Engineer: The binder covers a mostly helical patch on a bacterial PIN domain-containing protein, where hydrophobic side chains lie among charged and polar ones.

The target sequence is: MSNKARYVFDTNVIVSALLFEQGNPGQAFYKALDETEILLSEEVVREINDVLSRERFDRYVAWKEREQFLQLLIRETTLVKITEEIQECRDPKDDKFLELAVSGGASHLITGNPDLLALDPFRGIRILTPKQFLDSLTEHK

The starting 72-residue minibinder is: MRERIRGLAAVYVAVSLQFLEKGDAEKAERGRELFERAVELYEEAGLSEAARYTEEYVEKAAALVERLRRRQ

Modelled complex:
């Protein structure tokens, strides 16, 4: 098994990584692909697919690039079967990230969502922004 | 939406084939699992012929996994 720490990224951070590679979400996501084990669930994959399929992105990102990004996600991450139901977030649609993190044994959840950030720490899971994650890496030099 | 689900199933199939190509039992098992996910997605989309065809690949992948594990 991998010795890498297990991380969850919310949908918006992952989609932002595709659209804006140079921003904090993109830098955080691509750095984590190299250094961590990124977890996804079927529900999160479907949400990413739905967001990436919206016609508004056709003008900015070709369909082929979006498909290649999905292939990268499925190839490079670990799909986790959800084993625990959680009801903690103000918006119930956000609970899936906590369920994924707990079910997959994640140490961190990376998100820009203030409602999720307010739950830090959740059962020992640290909840950080992309910038906070990136800053934590430079502190250990 | 049916077309979004069909597209996602195709992504799983493509990645499955990449994993089977590696010749390693763990990656082949990963490929088999993704073929199963693709079957489920095709069934959800009402694409019964695609689902049945993909199930044959699940079976072929399972046989490959067993063959690779016996070499160890």
């Amino acid at each position: 098994m991998s010795n890498k720490a297990r991380y969850v990224f919310d949908t918006n951070v992952i989609v932002s990584a595709l659209l804006f590679e140079q921003g904090n979400p993109g830098q955080a996501f691509y750095k984590a692909l190299d250094e961590t084990e990124i977890l996804l669930s079927e529900e999160v994959v479907r949400e990413i697919n739905d967001v990436l399929s919206r016609e508004r992105f056709d003008r900015y990102v070709a369909w082929k690039e979006r498909e290649q990004f999905l292939q990268l996600l499925i190839r490079e991450t670990t799909l986790v079967k959800i084993t625990e139901e959680i009801q903690e977030c103000r918006d119930p649609k956000d609970d899936k990230f906590l369920e994924l993190a707990v079910s997959g044994g994640a140490s961190h959840l990376i998100t820009g969502n203030p409602d999720l950030l307010a739950l830090d720490p959740f059962r020992g899971i640290r909840i950080l922004t992309p910038k906070q994650f990136l800053d934590s890496l430079t502190e250990h030099k | 939406m049916r077309e979004r689900i069909r597209g996602l199933a195709a992504v799983y199939v493509a990645v499955s084939l990449q994993f089977l190509e590696k010749g390693d039992a763990e990656k082949a098992e990963r490929g088999r699992e993704l073929f199963e996910r693709a079957v489920e997605l095709y069934e959800e989309a009402g694409l019964s012929e695609a689902a049945r065809y993909t199930e044959e690949y699940v079976e072929k992948a399972a046989a490959l996994v067993e063959r690779l594990r016996r070499r160890q």

How do they meet?

Analyst: The structures are modeled, so every binding effect is a prediction rather than a measurement. The binder's first helix lays L8, V11, Y12 and V15 across target V45, L70, Q71 and I74, while its Q18 hydrogen-bonds to target Q71 and R75. Its second helix adds L34 against target I74 and E44 beside target R46.

Engineer: Each trial modifies the best design so far, the working design. The first combines V11K and A14Y in helix 1 with E44H in helix 2. What happens?

Analyst: The variant is far less likely to bind, by the model. Originally, binder V11 rests on target L70 and Q71, A14 grazes target Q71, and E44 forms a salt bridge with target R46. The variant cannot be placed reliably, and no single substitution can be blamed.

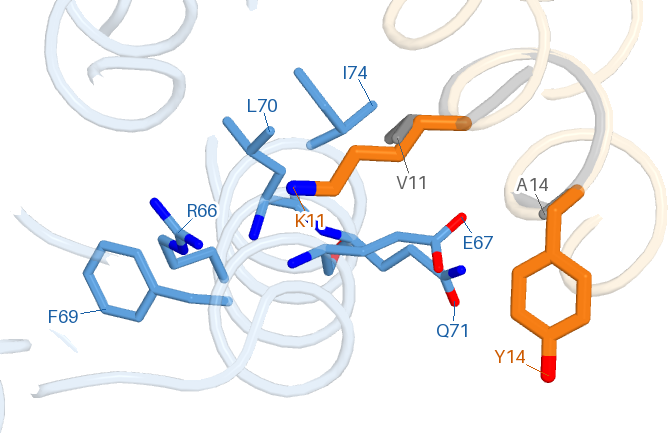
V11K and A14Y overlaid on the earlier pose near target E67, L70 and Q71, with old side chains gray, new ones orange and target residues blue. Throughout, dashed lines are the polar contacts of just the one model drawn; some don't hold up in repeat predictions, and the text doesn't count them.

Engineer: What about A14K alone?

Analyst: It is predicted to strengthen binding and joins the working design. Alanine hardly reaches target Q71, whereas lysine lies against it and forms a salt bridge with target E67. Its length and positive tip probably suit that acidic neighbor. Binder L8 also gains contact with target R46.

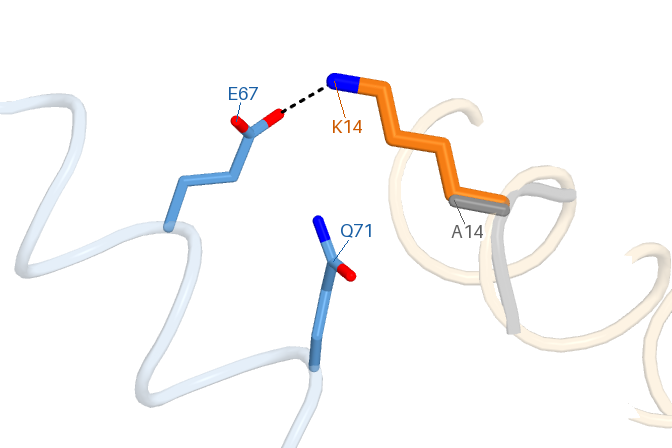
A14K with target E67 and Q71.

Engineer: How does R4I fare, near the start of helix 1?

Analyst: It is computed to be unfavorable, so arginine stays. Isoleucine keeps the backbone hydrogen bond to target N49 and the contact with S53, but no longer touches D50. Farther away, binder Y12 loses its hydrogen bond to target E42. Either loss could contribute.

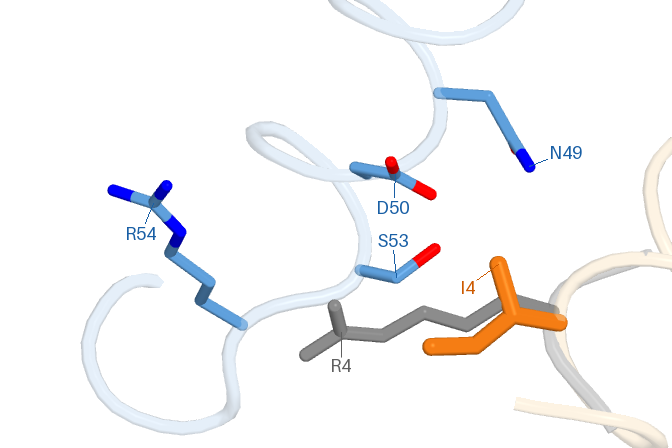
R4I with target N49, D50 and S53.

Engineer: And Y12M, in the middle of that helix?

Analyst: That variant is expected to be a much weaker binder. Tyrosine sets its ring against target I74 and hydrogen-bonds to target E42, while methionine only brushes target V45 and I74. A flexible chain with no hydroxyl apparently replaces neither role, and Y12 is retained.

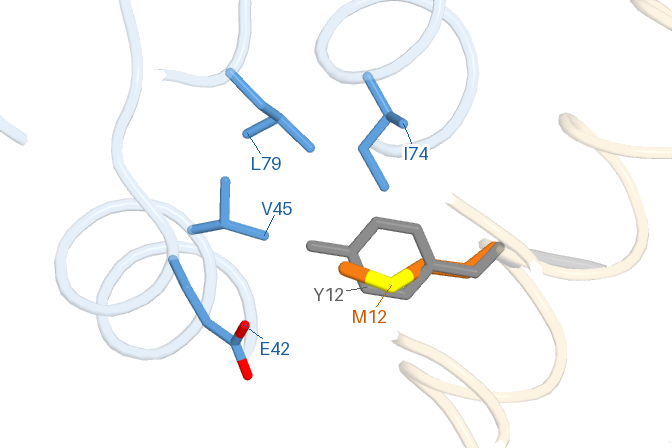
Y12M with target E42, V45 and I74.

Engineer: Over in helix 2, what does L41D do?

Analyst: It is predicted to weaken binding greatly and is dropped. Leucine makes only glancing contact with target E42 and R46, yet the aspartate variant has no dependable pose. A negative charge near target E42, or aspartate's poor fit to helices, might be responsible.

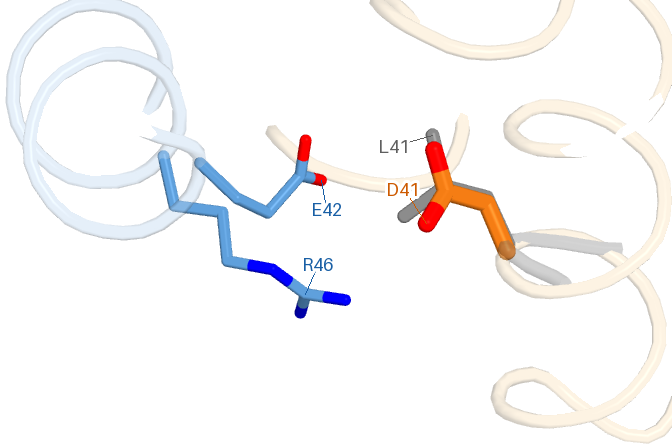
L41D overlaid on the earlier pose, with target E42 and R46.

Engineer: Suppose helix 1 takes V11M, Y12F and K14T together.

Analyst: The set is computed to be unfavorable, and none is kept. Methionine extends position 11's contacts to target W63 and E67. Phenylalanine touches target I74 and L79 but cannot hydrogen-bond to E42, and threonine gives up the salt bridge to target E67. Elsewhere, binder R4 gains a salt bridge with target D50, binder E40 nears the like-charged target E42, and binder Q18 loses its bond to target Q71. The polar losses may outweigh the added packing, though the substitutions cannot be separated here.

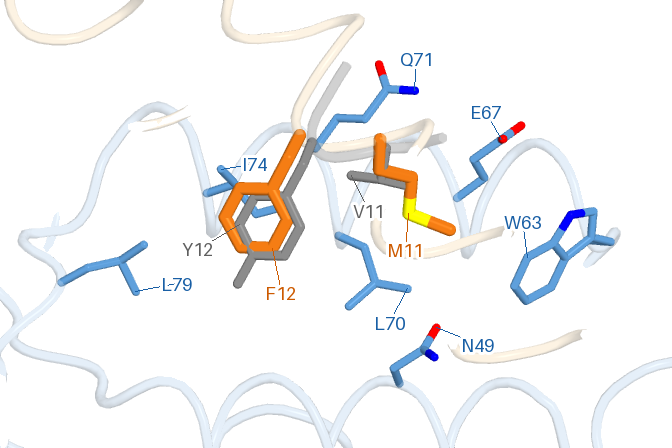
V11M and Y12F with target W63, E67, I74 and L79.

Engineer: What if the only substitution is V11L?

Analyst: By the model, that design is less likely to bind. Leucine keeps valine's contacts with target L70 and Q71 and adds E67, but binder Q18 loses its hydrogen bonds to target Q71 and R75. Extra bulk may shift how the helix sits. Valine remains.

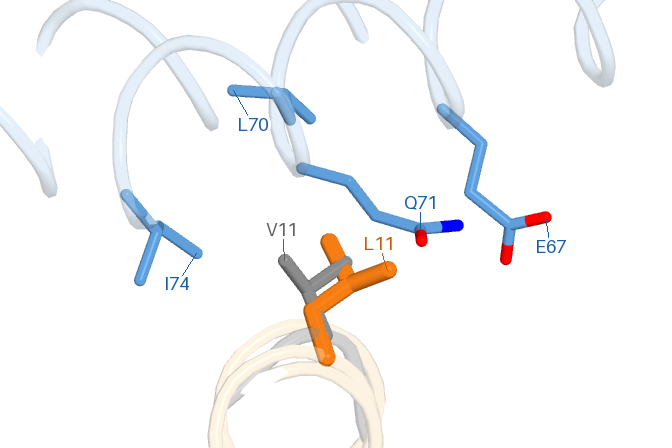
V11L with target E67, L70 and Q71.

Engineer: How does E44H do by itself?

Analyst: It is predicted to weaken binding, so glutamate stays. The salt bridge to target R46 gives way to a faint contact, plausibly because a mostly neutral histidine offers arginine little attraction. A new contact between binder Y12 and target L79 does not appear to compensate.

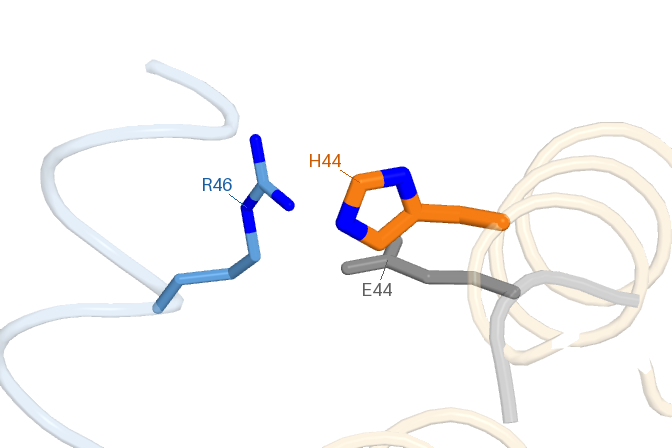
E44H with target R46.

Engineer: What comes of G7R, in helix 1?

Analyst: This is expected to be a stronger binder, and the working design now carries G7R with A14K. Glycine has no consistent partner, whereas arginine lies against target W63, whose aromatic ring suits a long, positively charged side chain. Replacing glycine may also steady the helix. Binder K14 adds packing against target E67, although binder R37 loses a salt bridge with target E42.

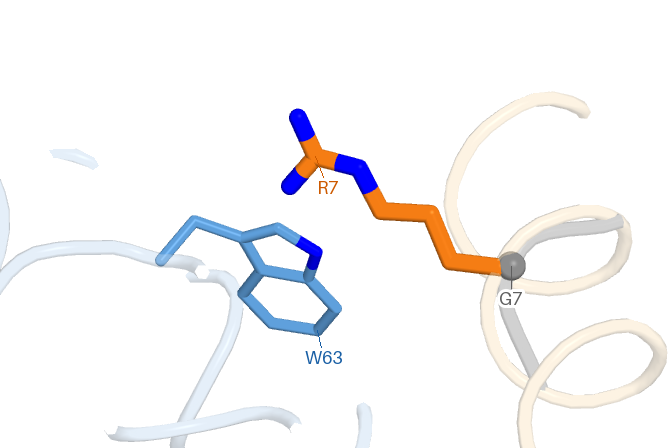
G7R with target W63.

Engineer: And E44Y, back in helix 2?

Analyst: It is computed to be strongly unfavorable and is discarded. The variant has no trustworthy placement, so its contacts are unknown. Tyrosine removes the charge that pairs with target R46, as histidine does, and its larger ring may be harder to accommodate.

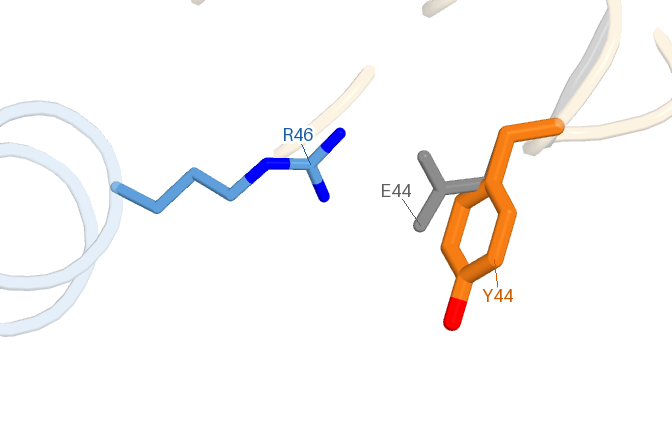
E44Y overlaid on the earlier pose, with target R46.

Engineer: What about R30K in the same helix?

Analyst: Predicted binding is about the same, and the working design keeps arginine. R30 hydrogen-bonds to the backbone of target I74 and T77, while lysine finds no lasting contact here. Those bonds seem dispensable in this setting.

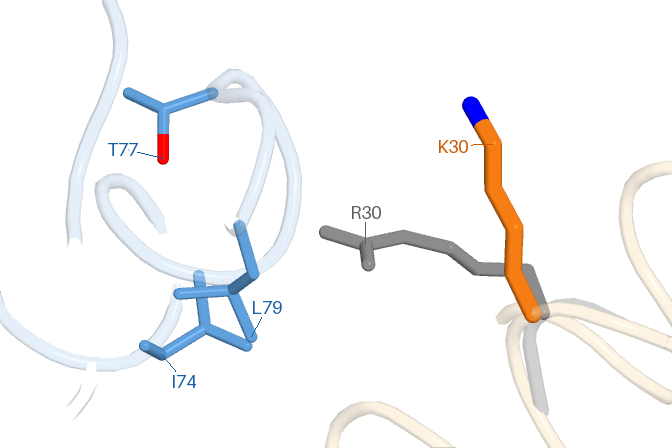
R30K with target I74, T77 and L79.

Engineer: R4E reverses a charge. What follows?

Analyst: The variant is about as likely to bind, by the model, and is not adopted. Glutamate keeps the backbone hydrogen bond to target N49, but loses packing on D50 and S53 and puts a negative charge near D50. Binder R37 regains its salt bridge with target E42, while binder V11 loses contact with target E67. These shifts may offset one another.

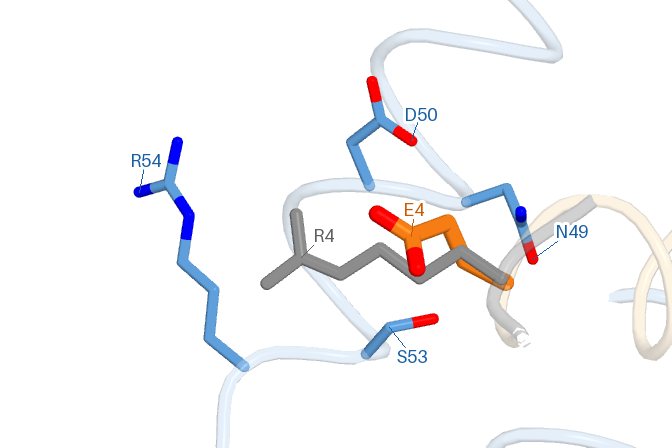
R4E with target N49, D50 and S53.

Engineer: How about F19D in helix 1, with R37M and E44W in helix 2?

Analyst: Together they are predicted to weaken binding sharply, and all are set aside. In the working design, F19 leans on target R75, R37 on target L79, and E44 pairs with target R46. No reliable pose emerges for the variant. Losing E44 fits the earlier trials, but the other substitutions could matter too.

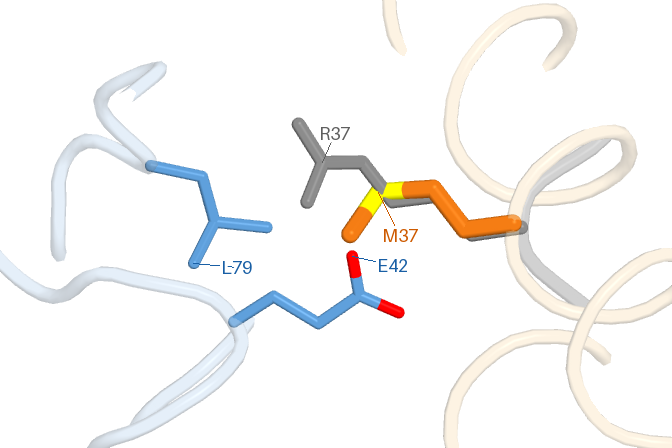
R37M with target E42 and L79.

Engineer: And the combination of R4P, F19L and R30K?

Analyst: It is computed to be favorable, and all three enter the working design. Proline keeps the backbone hydrogen bond to target N49 and the contact with S53 but leaves D50; a helix's first turn often tolerates its ring. Leucine only skims target R75, where phenylalanine packs against it. K30 now hydrogen-bonds to the backbone of target R75 as well as I74 and T77, and binder R37 pairs with target E42 again. R30K alone makes little difference, so the gain can only be assigned to the combination.

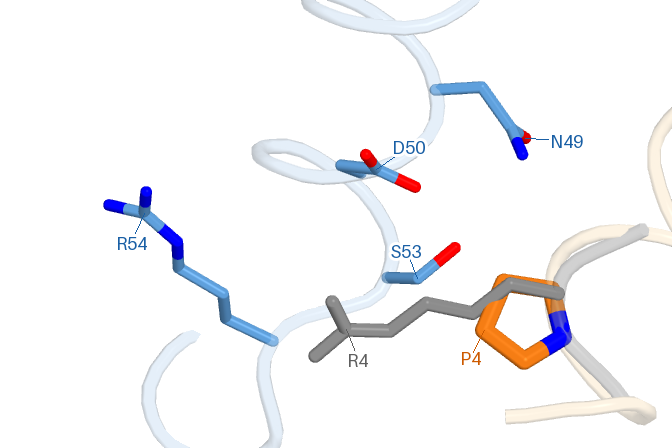
R4P with target N49, D50 and S53.

Engineer: What does R37E do in helix 2?

Analyst: The result is expected to be a weaker binder, so R37 stays. Arginine forms a salt bridge with target E42 and rests on L79. Glutamate finds a new partner in target K81 but brings its negative charge close to target E42. That repulsion and the lost contacts probably cost more than the new pair returns.

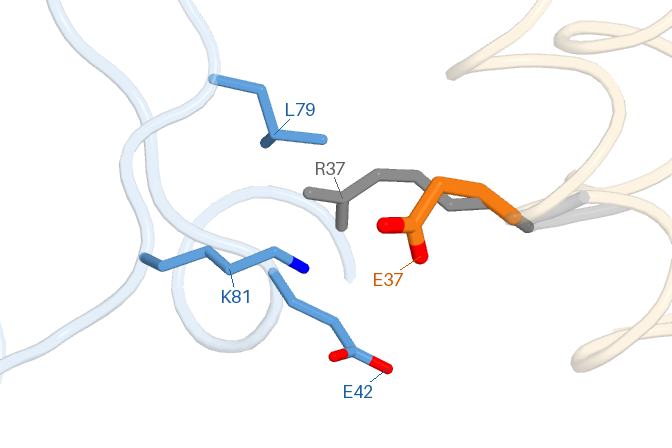
R37E with target E42, L79 and K81.

Engineer: What happens with P4V?

Analyst: Computed binding is essentially unchanged, and proline is kept. Valine preserves the backbone hydrogen bond to target N49 and the contact with S53, and also touches D50. A bond made by the backbone may explain why varied side chains serve here, though it leaves isoleucine's poorer result unexplained.

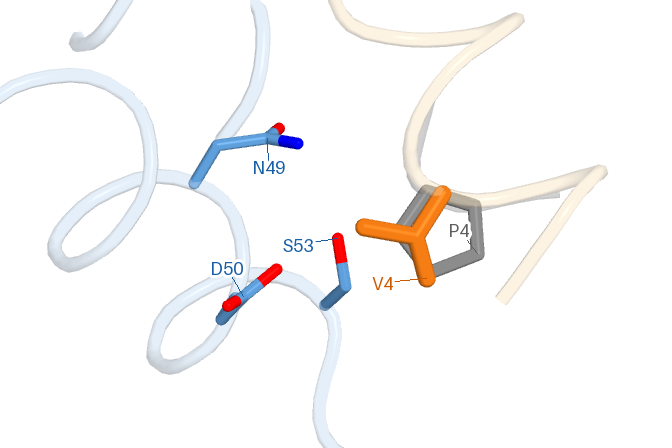
P4V with target N49, D50 and S53.

Engineer: And L41E, in helix 2?

Analyst: It makes the design less likely to bind, by the model, and leucine stays. Where leucine scarcely meets the target, glutamate forms a salt bridge with target R46, but binder E44 loses its own bridge to that arginine. Binder E41 and E40 also both sit near target E42. The substitution seems to trade one pairing for another while crowding negative charges, which could also apply to aspartate here.

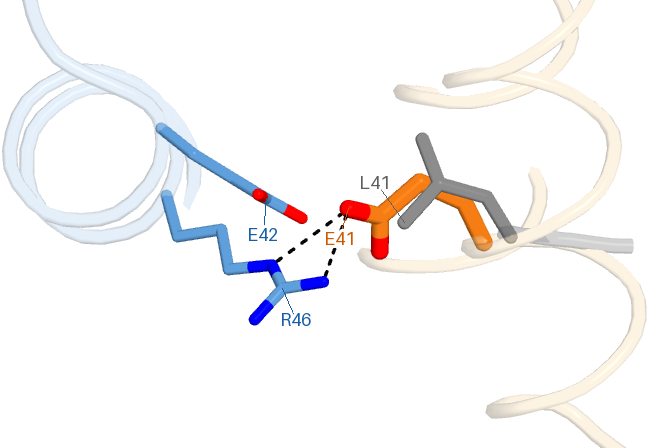
L41E with target E42 and R46.

Engineer: Where does that leave the design?

Analyst: The best overall carries R4P, G7R, A14K, F19L and R30K. It is expected to be a much stronger binder than the start, and its interface is modeled with confidence.

Its sequence is: MREPIRRLAAVYVKVSLQLLEKGDAEKAEKGRELFERAVELYEEAGLSEAARYTEEYVEKAAALVERLRRRQ

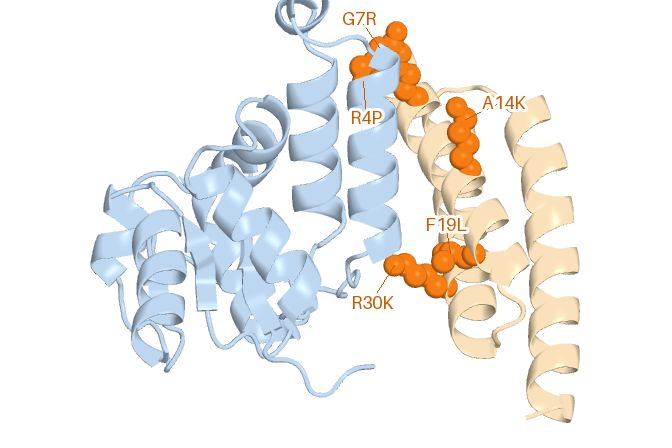
The whole final complex, with the target pale blue, the binder pale orange and side chains that differ from the start as orange spheres.

Engineer: What does this target want from a binder?

Analyst: The predictions favor a hydrophobic center, with binder L8, V11, V15 and L34 covering the patch around target V45, L70 and I74. Position 11 does best as compact valine, and position 12 as tyrosine, which both packs and hydrogen-bonds to target E42. Binder Q18 adds hydrogen bonds to target Q71 and R75, though it, L8, V15 and L34 are never varied.

Around that center, they favor long positive side chains at binder position 7 for target W63, 14 for target E67 and 37 for target E42, plus glutamate at 44 for target R46. Position 4 bonds through its backbone and accepts several side chains, and position 30 takes arginine or lysine.

They disfavor acids at binder positions 37 and 41, rings in place of E44, methionine at 12, extra bulk at 11 and isoleucine at 4. An added contact seems to help little when it displaces existing polar bonds or brings like charges together.